User: The target is an ATP-binding protein from Streptomycetaceae, with this sequence: MGMDTVEAGRCRGRRPVPAQEESWTLSYRPEAPAEARRLTKEALRRWQVPAVTADGVLLVVSELVTNAFEYARPPIVLHVDRDRGTGQVRVEVTDGGPAPSVGEWAASCGDCEHGRGLTIVDQVASAHGDRWETGRATHWAELAPAA

The starting design is a 66-residue minibinder: PSAAEAMAERVFAEHPDLGLYSKFAPLLGPRGREQLLRRLERYERLDDPRVRAVAEAIREAIRANR

Here is the predicted structure of the unmutated complex.
Amino acid sequence: MGMDTVEAGRCRGRRPVPAQEESWTLSYRPEAPAEARRLTKEALRRWQVPAVTADGVLLVVSELVTNAFEYARPPIVLHVDRDRGTGQVRVEVTDGGPAPSVGEWAASCGDCEHGRGLTIVDQVASAHGDRWETGRATHWAELAPAA
Amino acid sequence: PSAAEAMAERVFAEHPDLGLYSKFAPLLGPRGREQLLRRLERYERLDDPRVRAVAEAIREAIRANR
């Protein structure tokens, strides 16, 4: 069972094992969104994700990581996985919670509405949302395969 | 391909997120297009007239896609 690449926030229980998941701790530098896109693109290529779906995933990754880099505290961890049965790709960005100067904005504008928040993510992803914990926030999105 | 298209392709190779913006601009609703316009602002400030021209073209395409 090759689940060792999923450390932060993922269950390691009795999953039947989709081997298509990766996690990376991103540099806390202006280049983080580009780093995230490069890493994600390589994983999606290895998983043979169709280009149409892959481009949507890359756009969502770019938006989530840019938001985390600009408004949240490190560490910033990107997780991407693909469900082999459905072909759905899920992206998660976990950060250290909102930076003090922007915390209320991020919390109040979190994408708690199922597609009516704001941003490109809301219009590209089939679903997205947030989880808030002490000292940590996770922002996730799912992209369904093209019909 | 035209010289403008060839220039745009080189700019997209150097700035892949501009290529994503160009590809998704016609698929977004009004709120998504507004956020995309905000993302384009930083490219319009870069000290590279090719990048500024491509960003402006994407902005114009967004406006034409009403």

How does it sit on the target?

Model: Its second and third helices, and the loop between them, lie against a helical surface. The second helix covers the region around target Asp55 and Leu59, the loop meets target Gln123, and the third helix reaches target Ile120 and Glu63. All structures and binding effects here are computed rather than measured, and may be mistaken.

User: What happens if binder Glu41 goes to Arg?

Model: Glu41, in the third helix, has no lasting contact with the target. The replacement is predicted to be neutral. Arg41 finds no partner either, and although binder Asp17 gains a hydrogen bond to target Ser62, the parent sequence, meaning the best design so far, stays unchanged.

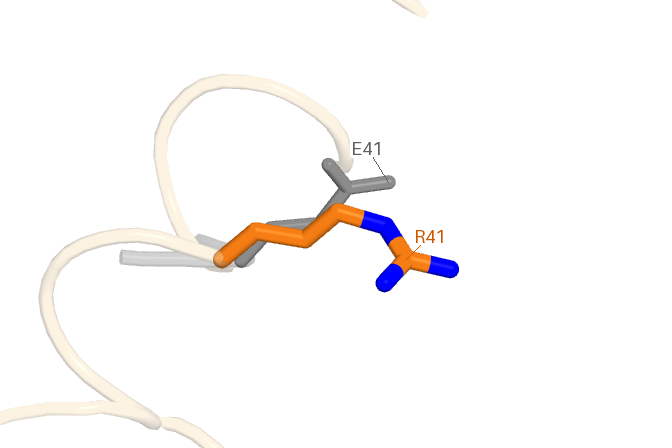
Binder Glu41 to Arg, with no target residue near enough to draw; close-ups show old side chains in gray, new ones in orange and target residues in blue. In every panel, a dashed line is a polar contact in that particular model; the text counts only contacts that most of the models share.

User: And binder Leu36 to Asn?

Model: Leu36, also in the third helix, rests against target Ile120. This candidate is much less likely to bind, by the model, which cannot place it reliably. A polar amide is probably a poor substitute for a hydrocarbon beside isoleucine. Leu36 stays.

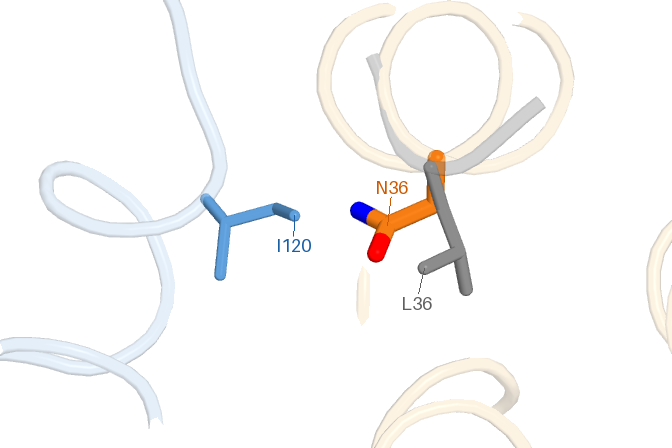
Binder Leu36 to Asn, laid onto the earlier design's pose, with target Ile120.

User: What about binder Gly32 to Leu?

Model: Gly32, early in the third helix, only grazes target Ile120 and Gln123. Leucine is computed to be highly unfavorable and is dropped. No dependable pose emerges, perhaps because the helix passes too close to the target to admit a bulky side chain.

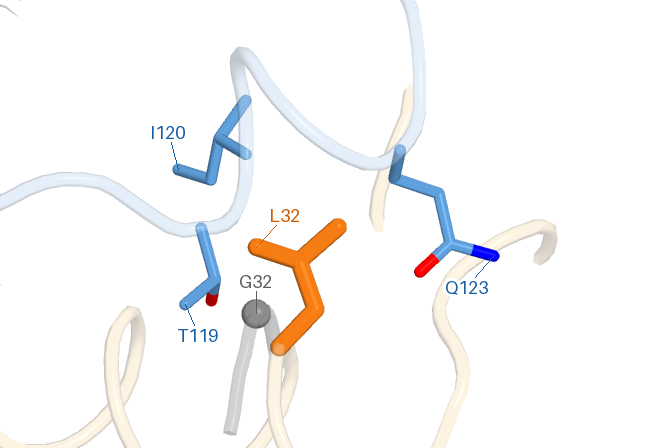
Binder Gly32 to Leu, with target Thr119, Ile120 and Gln123.

User: How does binder Phe24 to Leu fare?

Model: Phe24 extends from the second helix across target Asp55, Gly56, Leu59 and Val124. The replacement is predicted to weaken binding sharply, and the docking becomes uncertain. Leucine is still hydrophobic, but presumably cannot fill the space a broad ring covers. The parent sequence keeps Phe24.

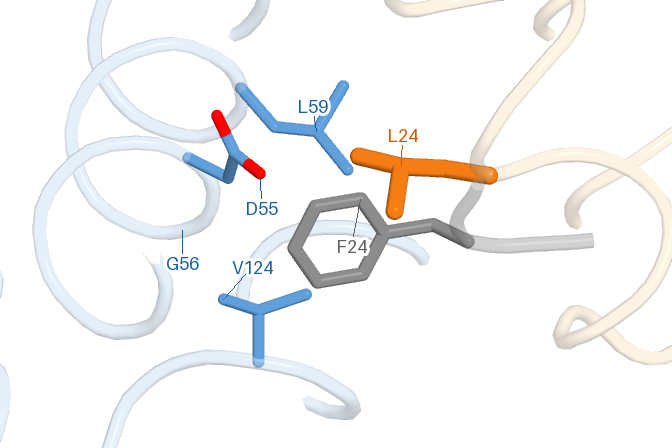
Binder Phe24 to Leu, with target Asp55, Gly56, Leu59 and Val124.

User: Suppose binder Leu28 goes to Gln.

Model: Leu28 sits in the loop, leaning on target Gln123. The candidate underperforms in silico and is set aside. Its placement is unclear, but leucine may provide a nonpolar surface that steadies the loop better than glutamine can.

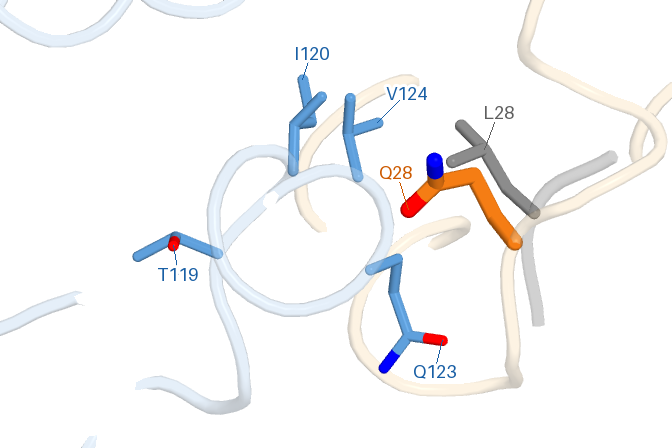
Binder Leu28 to Gln, with target Thr119, Ile120, Gln123 and Val124.

User: What does binder Gln35 to Val do?

Model: Gln35 lies against target Ile120 from the third helix. Valine is predicted to be deleterious, so Gln35 remains. Val35 still touches Ile120, and binder Arg42 even gains a salt bridge to target Glu70, so the contacts do not explain the loss. Valine's shorter reach or lower helix propensity might contribute.

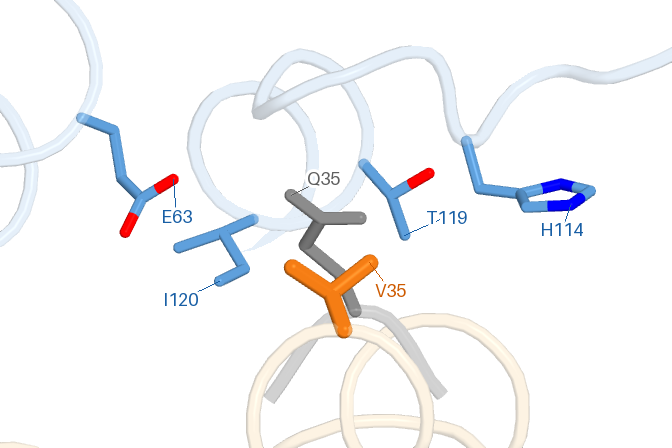
Binder Gln35 to Val, with target Glu63, His114, Thr119 and Ile120.

User: And binder Asp17 to Asn?

Model: Asp17, in the second helix, nestles against target Arg37. With asparagine the design is less likely to bind, by the model, and has no well-defined position on the target. The two side chains are similar in shape, which suggests that the negative charge beside arginine matters. Asp17 is retained.

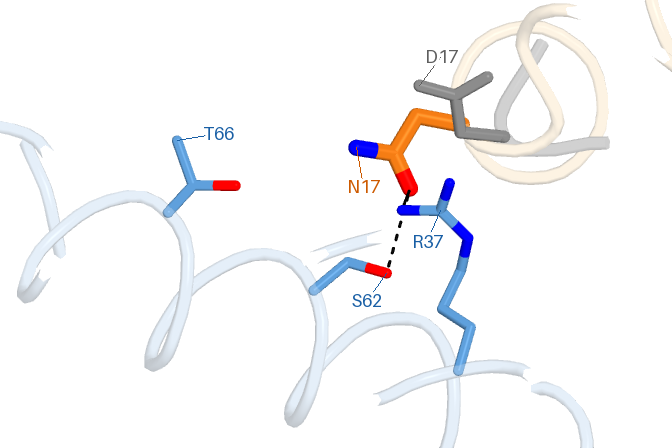
Binder Asp17 to Asn, with target Arg37, Ser62 and Thr66.

User: What about binder Lys23 to Glu?

Model: Lys23, in the second helix, lies along target Asp55 and forms a salt bridge with it. The reversal is computed to be strongly unfavorable and is discarded. The complex cannot be modelled with confidence, plausibly because attraction gives way to repulsion between carboxylates.

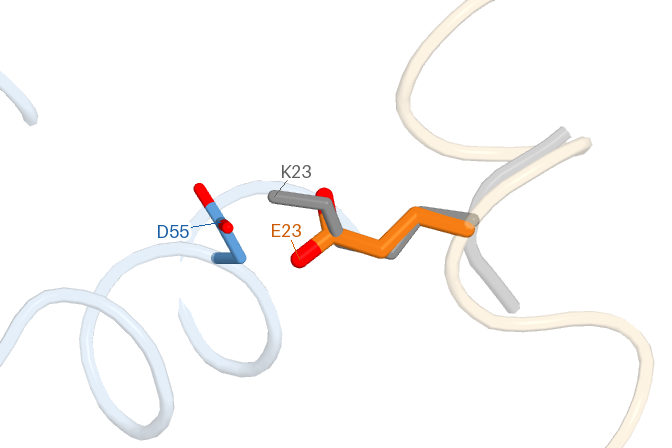
Binder Lys23 to Glu, laid onto the earlier design's pose, with target Asp55.

User: How does binder Leu36 to Ile fare?

Model: Leu36 is the third-helix neighbor of target Ile120. This replacement is predicted to strengthen binding greatly, and the candidate becomes the parent sequence. Ile36 keeps the contact with Ile120, while binder Arg39 gains a hydrogen bond to target Asn67. Isoleucine preserves the hydrophobic character that asparagine lacks, and its different branching may seat the helix better for Arg39.

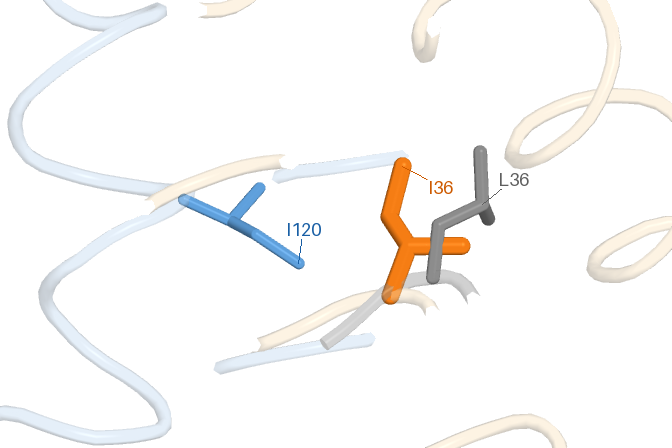
Binder Leu36 to Ile, with target Ile120.

User: What does binder Glu41 to Arg do in this background?

Model: Glu41 still has no steady partner on the target. Here the replacement is predicted to be beneficial, and Arg41 joins Ile36 in the parent sequence. It makes no stable target contact either, so the contacts leave the gain unexplained. Longer-range attraction to the target's acidic residues is conceivable, but the earlier neutral result suggests that any benefit depends on context.

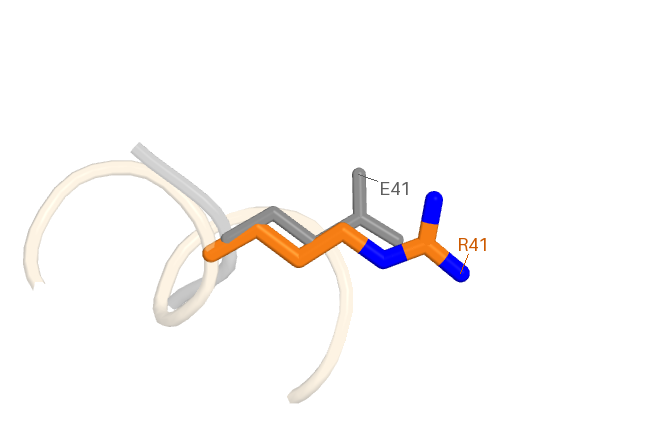
Binder Glu41 to Arg, with no target residue near enough to draw.

User: And binder Arg31 to Ser?

Model: Arg31, near the start of the third helix, brushes target Thr119 and Gln123. The candidate performs about as well as the parent sequence in silico and is not adopted. Ser31 donates or accepts a hydrogen bond with Gln123, but binder Lys23 loses its packing against target Asp55, and the two effects may cancel.

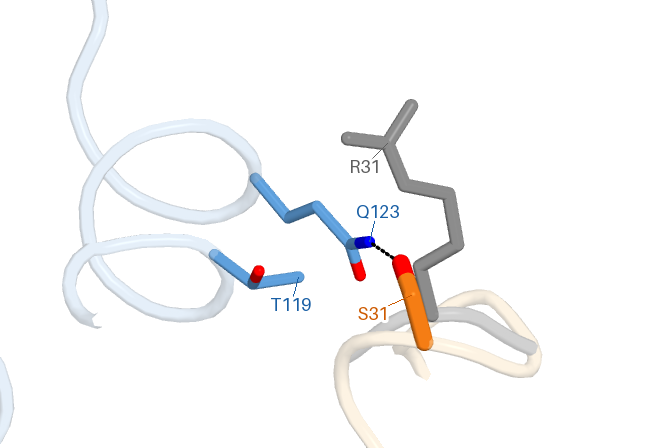
Binder Arg31 to Ser, with target Thr119 and Gln123.

User: What about binder Gln35 to Phe together with Arg39 to Lys?

Model: Both are in the third helix, where Gln35 touches target Ile120. In this parent sequence, Arg39 forms salt bridges with target Glu63 and Glu70, rests on Thr66 and hydrogen-bonds to Asn67. The pair is predicted to be severely deleterious, and neither replacement is kept. No trustworthy pose results. The ring might crowd the interface, or lysine might fail to span the partners that arginine's broad guanidinium reaches; their effects cannot be separated.

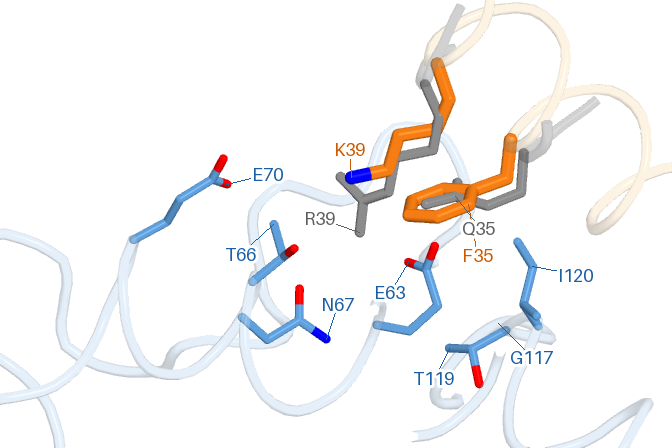
Binder Gln35 to Phe and Arg39 to Lys, with target residues including Glu63, Thr66, Asn67, Glu70 and Ile120.

User: Suppose binder Leu20 goes to Val.

Model: Leu20, in the second helix, now fits against target Asp55, Leu58 and Leu59. The candidate underperforms badly in silico and fails to settle into a clear pose. Valine is probably too short to reach the target's leucines, and it suits a helix less well. Leu20 stays.

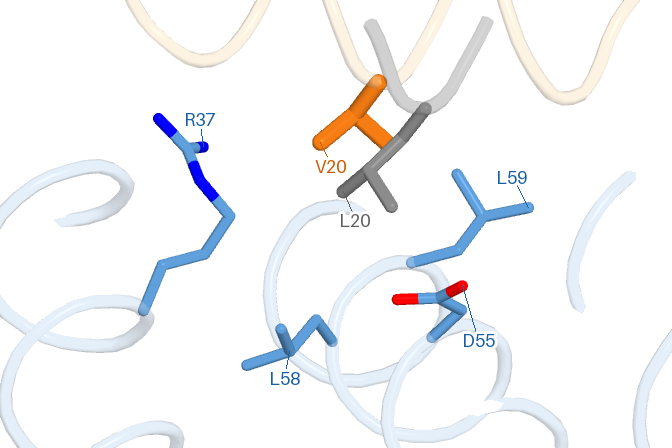
Binder Leu20 to Val, with target Arg37, Asp55, Leu58 and Leu59.

User: What happens with binder Phe24 to Ser?

Model: The Phe24 ring still covers target Asp55, Gly56, Leu59 and Val124. Serine makes the design far less likely to bind, by the model, and is rejected. Its docking is unresolved, as with leucine. Together, the two results suggest that this site needs the ring's size and shape as well as its hydrophobicity.

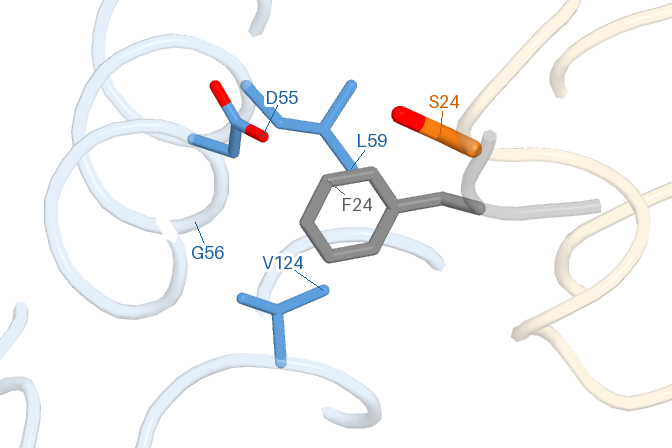
Binder Phe24 to Ser, with target Asp55, Gly56, Leu59 and Val124.

User: And binder Lys23 to Tyr?

Model: Lys23 has its packing and salt bridge with target Asp55. Tyrosine is predicted to weaken binding greatly, so lysine remains. Tyr23 merely skims target Val52, and the pairing with Asp55 is gone. Since both an acidic and a neutral replacement fare poorly, the positive charge is probably what counts.

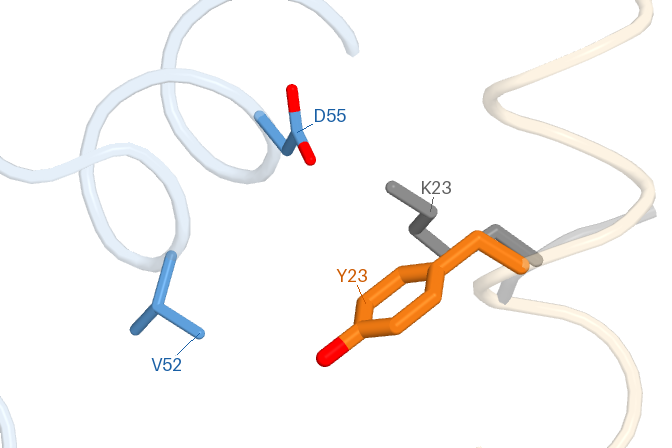
Binder Lys23 to Tyr, with target Val52 and Asp55.

User: How about binder Phe12 to Tyr together with Arg31 to Ser?

Model: Phe12, in the first helix, has no persistent target contact, while Arg31 lightly touches target Thr119 and Gln123. The combination outperforms the parent sequence in silico, and both replacements are carried forward. Ser31 again hydrogen-bonds to Gln123, and Tyr12 stays clear of the interface. Serine alone is predicted to be neutral, so Tyr12 appears to contribute, perhaps through the binder's fold. Whether it would help without Ser31 is unknown.

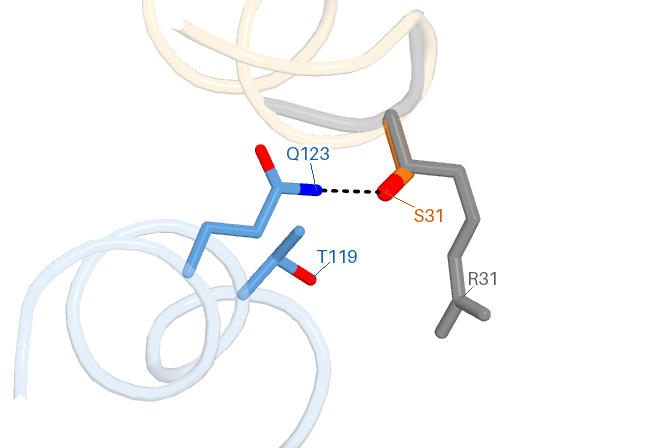
Binder Arg31 to Ser, with target Thr119 and Gln123.

User: What does binder Arg38 to His do?

Model: Arg38, in the third helix, does not consistently engage the target. The replacement is computed to be neither favorable nor unfavorable, and Arg38 stays. His38 makes only glancing contact with target Cys112, apparently too little to matter.

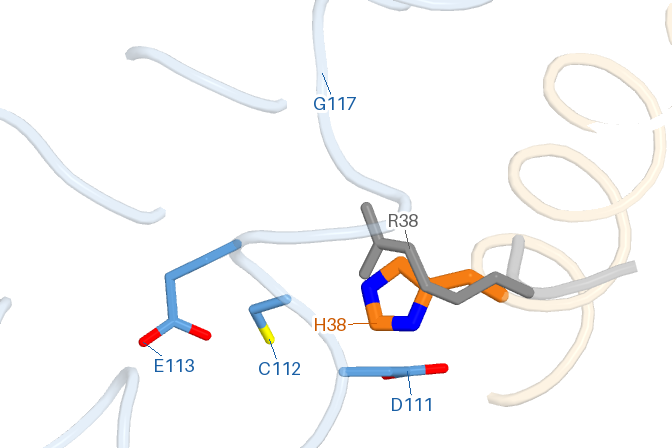
Binder Arg38 to His, with target Asp111, Cys112, Glu113 and Gly117.

User: And binder Ala6 to Arg?

Model: Ala6 is in the first helix, without a regular target contact. The replacement is predicted to be neutral and is not taken up. Arg6 also lacks a partner, probably because it lies too far from the interface.

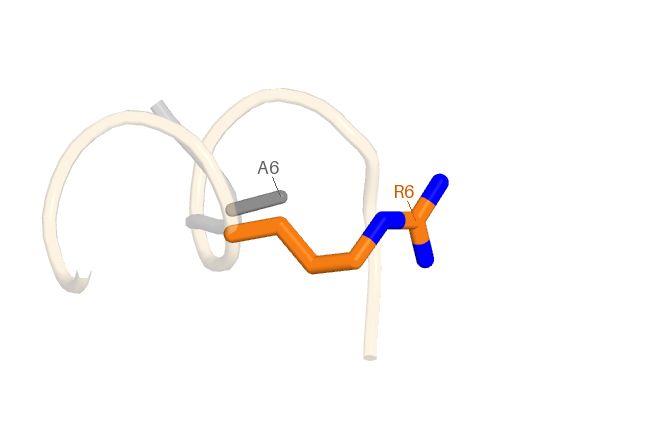
Binder Ala6 to Arg, with no target residue near enough to draw.

User: Which design comes out best overall?

Model: The one carrying Phe12 to Tyr, Arg31 to Ser, Leu36 to Ile and Glu41 to Arg: PSAAEAMAERVYAEHPDLGLYSKFAPLLGPSGREQILRRLRRYERLDDPRVRAVAEAIREAIRANR

It is much more likely to bind than the starting design, by the model, and its interface is predicted with confidence. Binder Asp17 forms a salt bridge with target Arg37 there. Ile36 is no longer among the steady target contacts, so its benefit may be partly indirect.

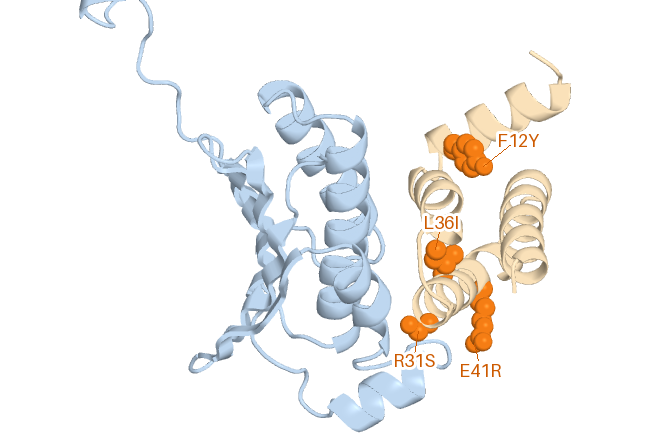
The whole final complex, with the target in pale blue, the binder in pale orange and the side chains that differ from the start as orange spheres.

User: So what does this target want from a binder?

Model: The predictions favor a well-filled hydrophobic patch bordered by complementary charges. On the binder's second helix, that means full-length Leu20 against target Leu58 and Leu59, and the Phe24 ring across target Gly56, Leu59 and Val124. Binder Tyr21 also covers target Leu59, though it is never varied. Around these, they favor acidic Asp17 facing target Arg37 and basic Lys23 facing target Asp55.

Target Gln123 is met by the binder's nonpolar Leu28, the Gly29 backbone and the Ser31 side chain. Near target Ile120, the predictions favor tiny Gly32, glutamine over valine at binder position 35, and isoleucine at 36. Binder Arg39 links target Glu63, Asn67 and Glu70, although its importance is never isolated. Tyr12 and Arg41 appear helpful in context without steady target contacts.

The predictions disfavor smaller side chains at binder positions 20 and 24, polar amides at 28 and 36, bulk at 32, and removal of the charges at 17 and 23.